The target is a DUF1990 domain-containing protein from Sclerotiniaceae.

Target sequence: MPLSMLSVSKLLVPTTVAGLGMILYLQDHPLSTAKTATITSYQQLSPSFARSSQSFSSIINPRNHINIADSYKIWLSKADIRNRSDEEILATFTHGFFAGWVFTPERYLIASLRSLGMKFIPCGYSRMSPGPILELESLSDKTLPPKGSLLFGGNFMVLFTKTDGDTRRNSPSCVEIGYGDDRKQFSGMHSFELIHERDGAIIWYSSVSCNPTVNKRPFPDWVFTFHRWYARTLFRDGVAAILATE

Starting minibinder sequence: NDEAEYAARVMSRFVSLLAKLARLIAAGEDDSDEFEEAREELHQLLVDDGAVIGAAFTVPLPVEA

This is the structural model for those sequences.
């Protein structure tokens, strides 16, 4: 039997069970995971992202509406990052974030909805020219996709990358990935920063969302409480990818 | 509050529609009027409330009308 004969229920049921089980499992595991136990969580953006992101100020939230933000950081030793370039580290993190176990139930849900005839509106912004669609399975763990690339059937857009960061100039290497549309009621982004220090580096993930057309909170607090738990576990998958020996 | 209750009702309806569609597929009724009605209700829910649903999964789910 070819895989194309797999029913929608066969996709939806495993996706739902895996997602629920994963969320419950990860809630009980944050300290039992080796080096990831040192993750620090914040209900604010990283300082460098907040100060300097043109994507956030010009593309995601151009009217400077109320936003909701959280961030997660970890310190990694030189042994953890090895002799990898900034681009390799960020690409490995990005791949782990989107291709890891925590994000997989979302991918299956989206695929199931598409098989039911749902046509998702691609991510788009008035100040961005969209690039080609890059299949998630083609997302490299060694190189970053170019600015404007659309990921996962168009749900995400690469807004900005910088791989020659300079801590002295307060300009870390980073990847900035948007979702939503500045002409609709939901717009947000993920920012992955690599900040070099004397004996290692910091990986800092910032997440921010807003309603770009109406100046109000985009969602109730309990939705963002769930988001914070989920975002932290996505961050853990990205870090785990960096820590894996390849 | 009223926004939290609304979002909970939206999520409950979303899960219920998915479960109904899955049950109908398992019963071999994916070509029935009941299946098509449920699929259209799910489509309309995503058109109306895709952003609320997507926030739970950190991915917006807006669909074309």
């Amino acid at each position: 039997m070819p895989l194309s004969m797999l029913s929608v229920s066969k996709l939806l049921v495993p996706t739902t069970v895996a997602g629920l089980g994963m969320i419950l499992y990860l809630q009980d595991h944050p300290l039992s995971t080796a080096k990831t136990a040192t993750i620090t969580s914040y209900q604010q953006l990283s300082p460098s992202f907040a100060r300097s992101s043109q994507s956030f100020s010009s593309i995601i939230n151009p009217r400077n509406h109320i936003n909701i933000a959280d961030s997660y950081k970890i310190w990694l030793s030189k042994a953890d990052i090895r002799n990898r370039s900034d681009e390799e580290i960020l690409a490995t993190f990005t791949h782990g974030f989107f291709a890891g176990w925590v994000f997989t139930p979302e991918r299956y849900l989206i695929a199931s909805l598409r098989s039911l005839g749902m046509k998702f509106i691609p991510c788009g912004y008035s100040r961005m020219s969209p690039g080609p669609i890059l299949e998630l399975e083609s997302l490299s763990d060694k190189t970053l996709p170019p600015k404007g690339s659309l990921l996962f059937g168009g749900n995400f857009m690469v807004l900005f990358t910088k791989t020659d960061g300079d801590t002295r100039r307060n300009s870390p290497s980073c990847v900035e990935i948007g979702y939503g549309d500045d002409r609709k009621q939901f717009s947000g982004m993920h920012s992955f920063e690599l900040i070099h220090e004397r004996d290692g580096a910091i990986i800092w993930y910032s997440s921010v969302s807003c309603n770009p057309t109406v100046n109000k909170r985009p969602f109730p607090d309990w939705v963002f409480t769930f988001h914070r738990w989920y975002a932290r576990t996505l961050f853990r998958d990205g870090v785990a990818a960096i820590l894996a020996t390849e | 509050n009223d926004e939290a209750e609304y979002a909970a009702r939206v999520m409950s309806r979303f899960v219920s529609l998915l479960a109904k569609l899955a049950r109908l597929i398992a019963a071999g009724e994916d070509d029935s009027d009941e299946f098509e009605e449920a699929r259209e209700e799910l489509h309309q829910l995503l058109v109306d409330d895709g952003a609320v649903i997507g926030a739970a999964f950190t991915v917006p789910l807006p669909v074309e009308a």

Nothing here was measured; every structure and every effect on binding is a computed prediction.

For the I25D/L46Y variant, predicted affinity fell sharply relative to the starting design, which served as the reference until a variant surpassed it. Binder I25, in helix 1, had rested against target V8 and S9, and binder L46, in helix 2, against target L113 and M118. The variant could not be placed reliably on the target. A charge and a bulky phenol may both suit these largely nonpolar patches poorly, but their effects were not separated.

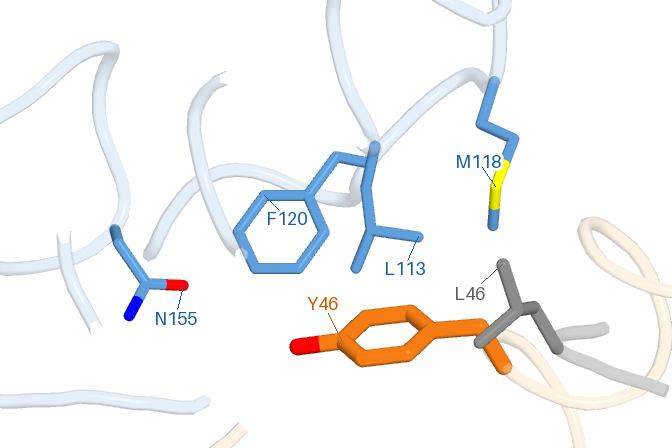
L46Y beside target L113, M118 and F120, with the old side chain in gray, the new one in orange and target residues in blue. Here and below, any dashes link polar atoms that lie close in one sampled model; some don't hold up in repeat predictions, and the text doesn't count them.

Adding F14Y and F57W to the binder was predicted to make binding much weaker. In the reference, F14 in helix 1 lay against target L109 and L113, while F57, in the loop after helix 2, met target E106 and L109. No dependable complex emerged after mutation. Both positions stayed aromatic, which suggests that the added hydroxyl, the larger ring or both fitted badly.

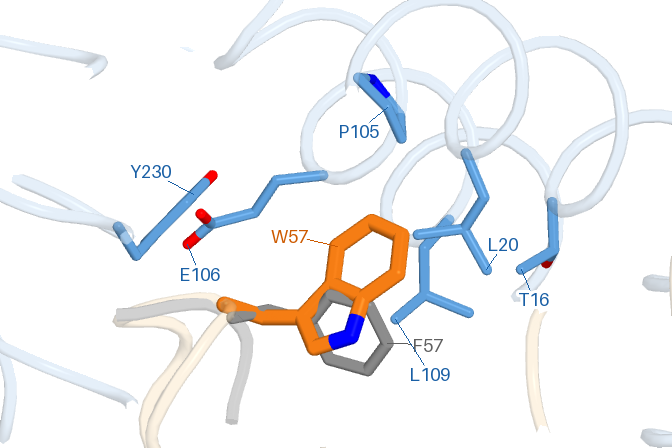
F57W with target P105, E106, L109 and Y230.

The I25L mutation left the modelled interaction with the target about as strong as before and was not kept. Leucine preserved the contacts with target V8 and S9 and also reached L12. Elsewhere, binder F57, T58 and P60 gained contacts with target Y230, H190 and G180, respectively, without evident benefit. The site appeared to accept either aliphatic side chain.

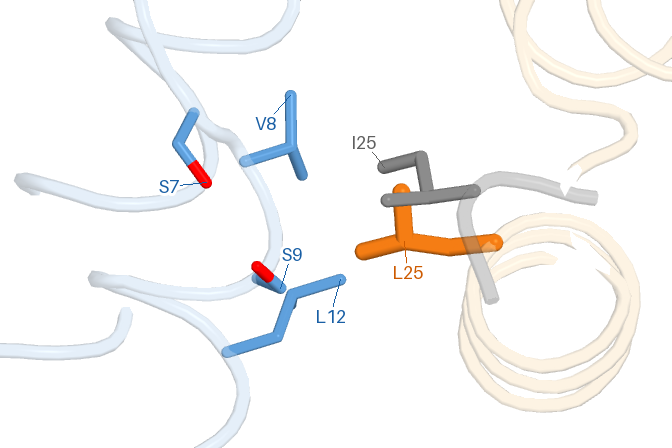
I25L with target V8, S9 and L12.

For the A4Y/I25R variant, computed affinity fell below that of the reference, and the binding mode became uncertain. Binder A4, early in helix 1, had only grazed target P220 and W222, whereas binder I25 sat against target V8 and S9. Both variants with a charge at position 25 lost ground while leucine was tolerated, consistent with a nonpolar preference, although each charge came with a second mutation.

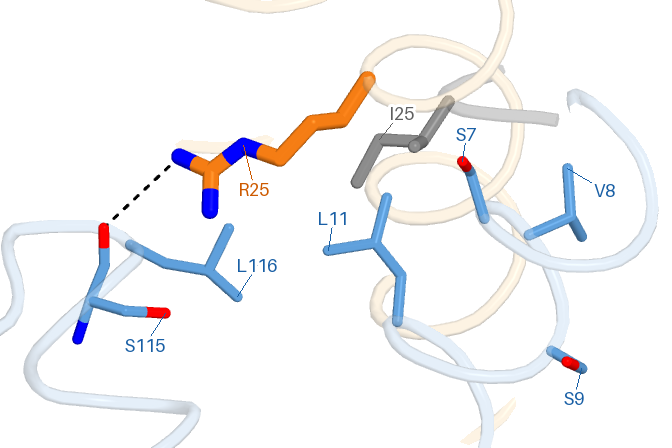
I25R with target S7, V8, S9 and L11.

Introducing V63K and E64D was expected to weaken binding greatly. In the reference's C-terminal tail, V63 lay against target K119 and F120, and E64 touched target K119 and formed a backbone-to-backbone hydrogen bond with it. The variant had no well-defined bound position. Lysine may have been unfavorable beside the like-charged target K119, though the shorter acid at position 64 could also have contributed.

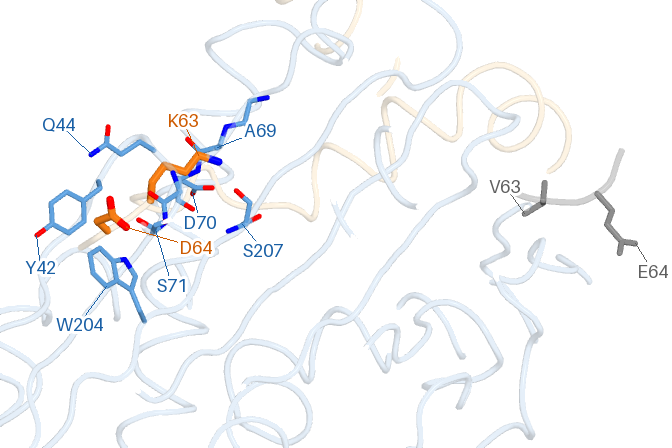
V63K and E64D, with the variant laid onto the earlier design's pose and target Y42, Q44, I68, D70 and W204 among the residues drawn.

The R39G/L42V pair severely weakened the predicted interaction, leaving no trustworthy model of the complex. From helix 2, R39 had leaned on target L116 and hydrogen-bonded to its backbone, while binder L42 touched target M118. Glycine removes the side chain and valine shortens the reach. Both also favor helices less than the residues they replaced, so lost contacts and a less stable helix were both plausible causes.

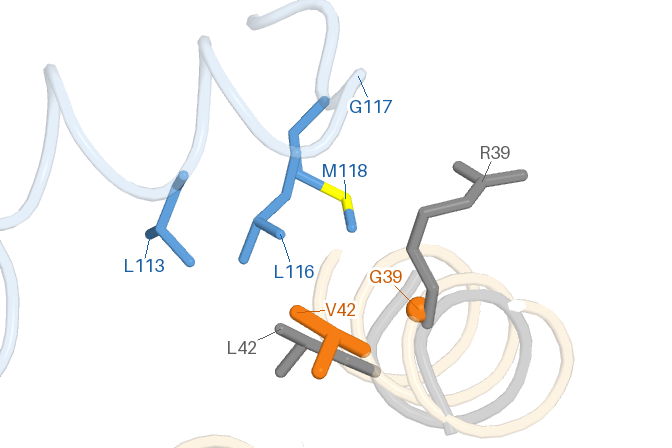
R39G and L42V, with the variant laid onto the earlier design's pose beside target L113, L116 and M118.

For the L18P variant, predicted affinity dropped relative to the reference. Binder L18 had made only glancing contact with target L12, L109 and L113, yet the variant could not be positioned with confidence. Proline lacks the amide hydrogen needed within a helix, so distortion of helix 1 seemed a likelier cause than the loss of those light contacts.

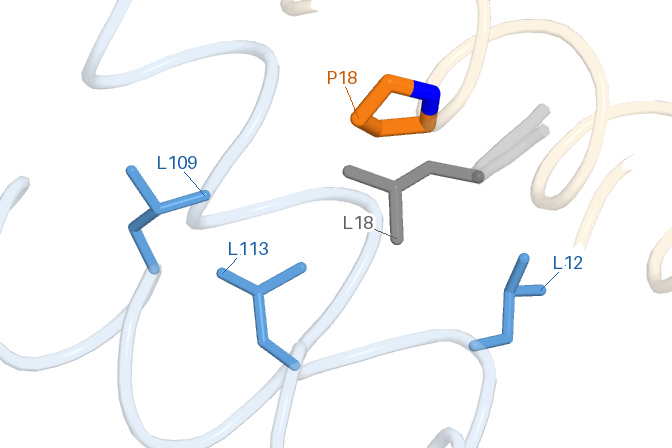
L18P with target L12, L109 and L113.

Placing V63S alone in the binder was predicted to make binding far weaker. Valine had fitted against target K119 and F120, and with serine no reliable arrangement was found. Together with the earlier lysine variant, this suggested that the tail needs a nonpolar side chain here, to cover the target's phenyl ring and the aliphatic part of its lysine.

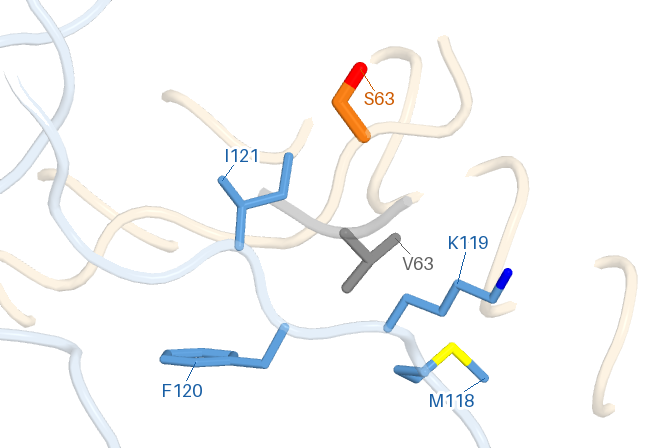
V63S with target M118, K119, F120 and I121.

The effect of A7G was to strengthen the modelled interaction, and this variant became the reference. In helix 1, A7 had pressed against target W222, which glycine only brushed. Farther along the binder, F57 gained contact with target Y230, and T58 gained a hydrogen bond to target E106 and contact with target H190. Removing the methyl group may have let the binder settle so that its loop fitted more closely.

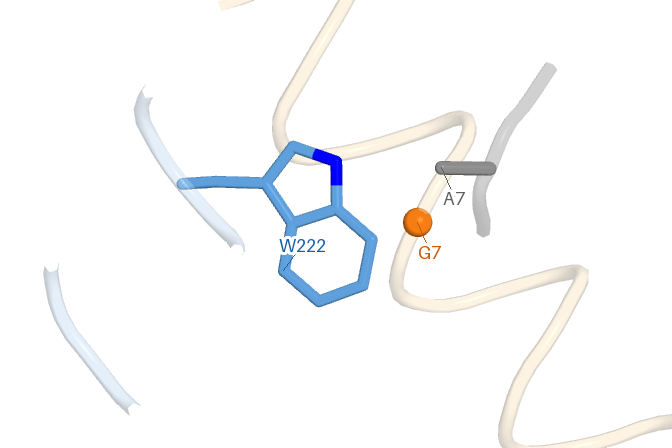
A7G with target W222.

For the F57N variant, predicted affinity fell far below that of the new reference. The ring of binder F57 had lain among target E106, L109 and Y230, and with asparagine the bound structure was unresolved. A small polar amide probably could not replace the broad nonpolar surface that phenylalanine offered these side chains.

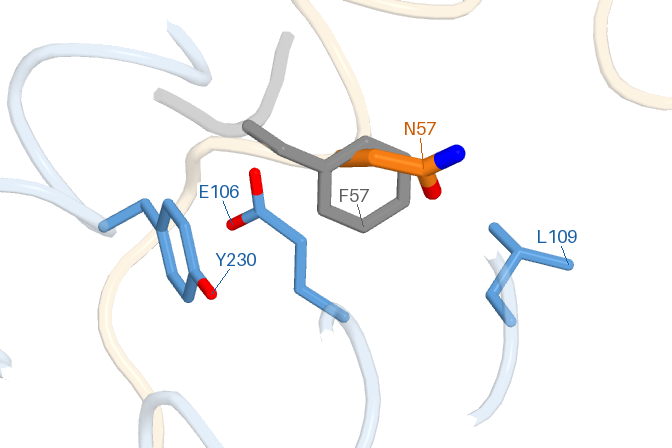
F57N, with the variant laid onto the earlier design's pose beside target E106, L109 and Y230.

Adding R39A and F57L was expected to loosen binding greatly, and it yielded no convincing complex. Alanine cannot supply the side-chain hydrogen bond that binder R39 made to the backbone of target L116. Leucine kept position 57 hydrophobic but offered no flat ring to target E106, L109 and Y230. Either loss could have accounted for the result.

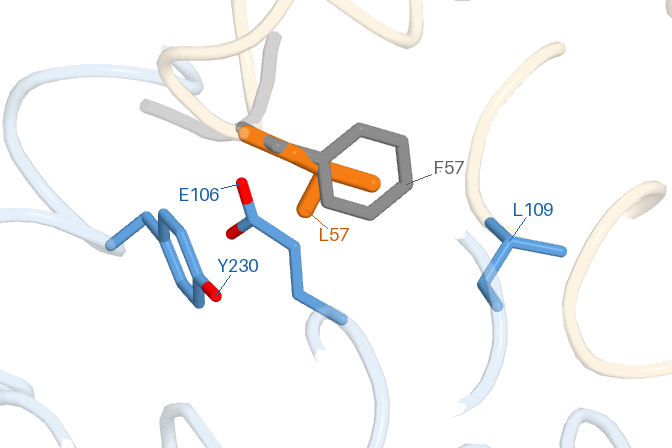
F57L with target E106, L109 and Y230.

Together, V52L and P62E strengthened the predicted interaction, and both were carried forward with A7G. In helix 2, V52 had only skimmed target P220, W222 and V223, whereas the longer leucine settled against P220. In the tail, E62 kept the contact and backbone hydrogen bond that proline had made with target I121. Binder M11, T58 and V59 lost contacts with target W222, L234 and E106, respectively. Better nonpolar packing at position 52 was a plausible source of the gain, but neither mutation was tested alone.

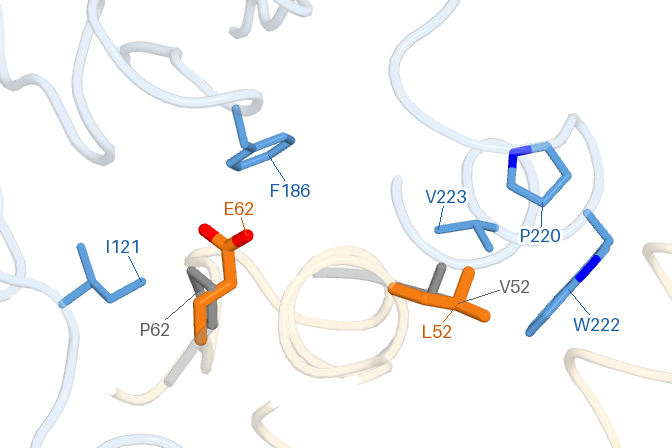
P62E and V52L with target I121, F186, P220, W222 and V223.

For the A56H/V59G variant, computed affinity rose above that of the reference, which it replaced. At the end of helix 2, A56 had touched target F226; histidine kept that contact, reached target V223 and formed a backbone-to-backbone hydrogen bond with target H227. In the loop, V59 had rested on target F156, while glycine lay only lightly against target Y179 and F186.

Binder A4 and A51 gained contacts with target W222 and F186, respectively, while binder L52, F57 and E62 no longer packed against target P220, L109 and I121. The larger ring and a more flexible loop may have reseated this segment, although the credit could not be divided between them.

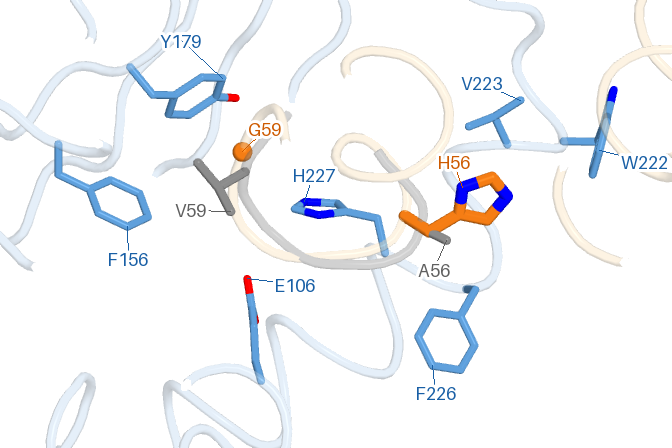
A56H and V59G with target F156, Y179, V223, F226 and H227.

Introducing F57S was predicted to make binding much weaker. In the reference, F57 now met target E106, F226 and Y230, and its backbone hydrogen-bonded to target H227. Serine kept none of these, forming instead a hydrogen bond from its backbone to target H190. Binder P60 gained contact with target G180, but binder E3 parted from target P220, and binder L52 from target F219 and V223. Losing the ring thus appeared to disturb packing beyond its own site.

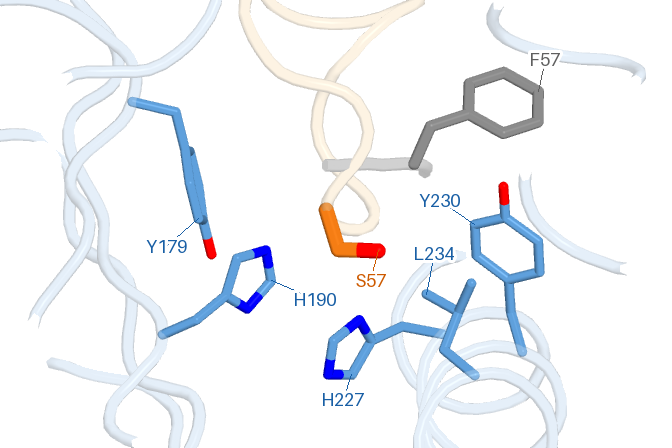
F57S, with the old binder laid onto the new pose beside target H190, H227 and Y230.

The E64R mutation left the predicted strength of the interaction essentially unchanged and was not adopted. Like glutamate, arginine lay against target K119 and shared a backbone hydrogen bond with it, though binder E3 lost its contact with target P220. Tolerance of a charge reversal suggested that position 64 contributed mainly through its backbone.

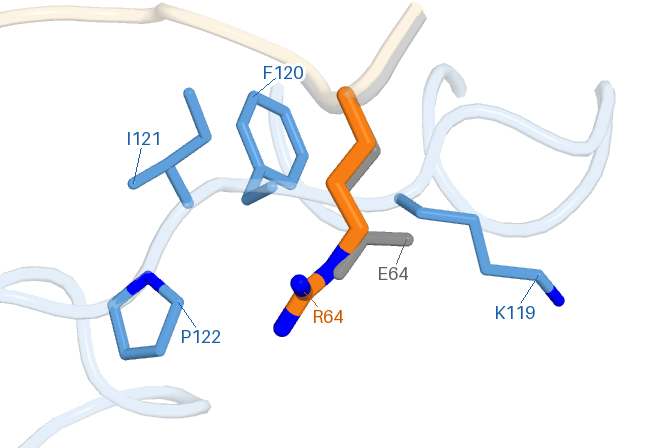
E64R with target K119, F120, I121 and P122.

The best design overall carried A7G, V52L, A56H, V59G and P62E. It was predicted to bind far better than the starting design, and its interface was modelled with confidence.

Final sequence: NDEAEYGARVMSRFVSLLAKLARLIAAGEDDSDEFEEAREELHQLLVDDGALIGAHFTGPLEVEA

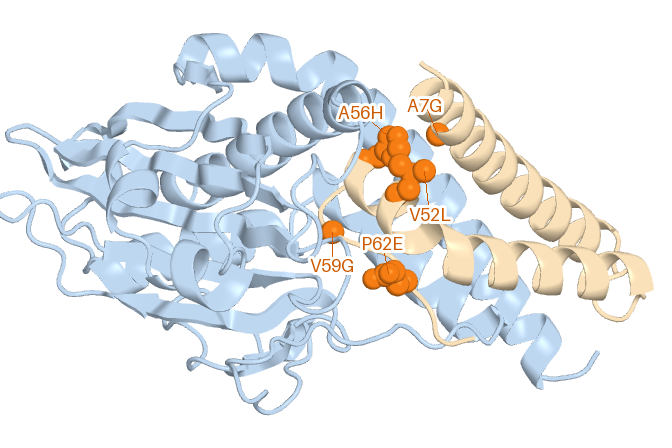
The whole final complex, with the target in pale blue, the binder in pale orange and the side chains that differ from the start as orange spheres.

Against this target, the predictions favored a largely nonpolar helical face followed by a closely fitted loop and tail. The clearest side-chain needs were phenylalanine at binder position 57, against target E106, F226 and Y230, and a nonpolar residue such as valine at 63, against target K119 and F120. Every variant that replaced either fared far worse. Binder T58 hydrogen-bonded to target E106 and H190, and positions 62 and 64 paired their backbones with target I121 and K119 while accepting quite different side chains.

On the binder helices, the models favored isoleucine or leucine at 25 against target V8 and S9, and glycine over alanine at 7. Evidence from paired mutations supported keeping binder F14, R39, L42 and L46 along target L109, L113, L116 and M118. It likewise supported leucine at 52 and histidine at 56 against the patch formed by target F219, V223 and F226, with glycine at 59. The predictions argued against small polar residues at 57 or 63, proline at 18 within helix 1 and, less certainly, a charge at 25 or a truncated side chain at 39.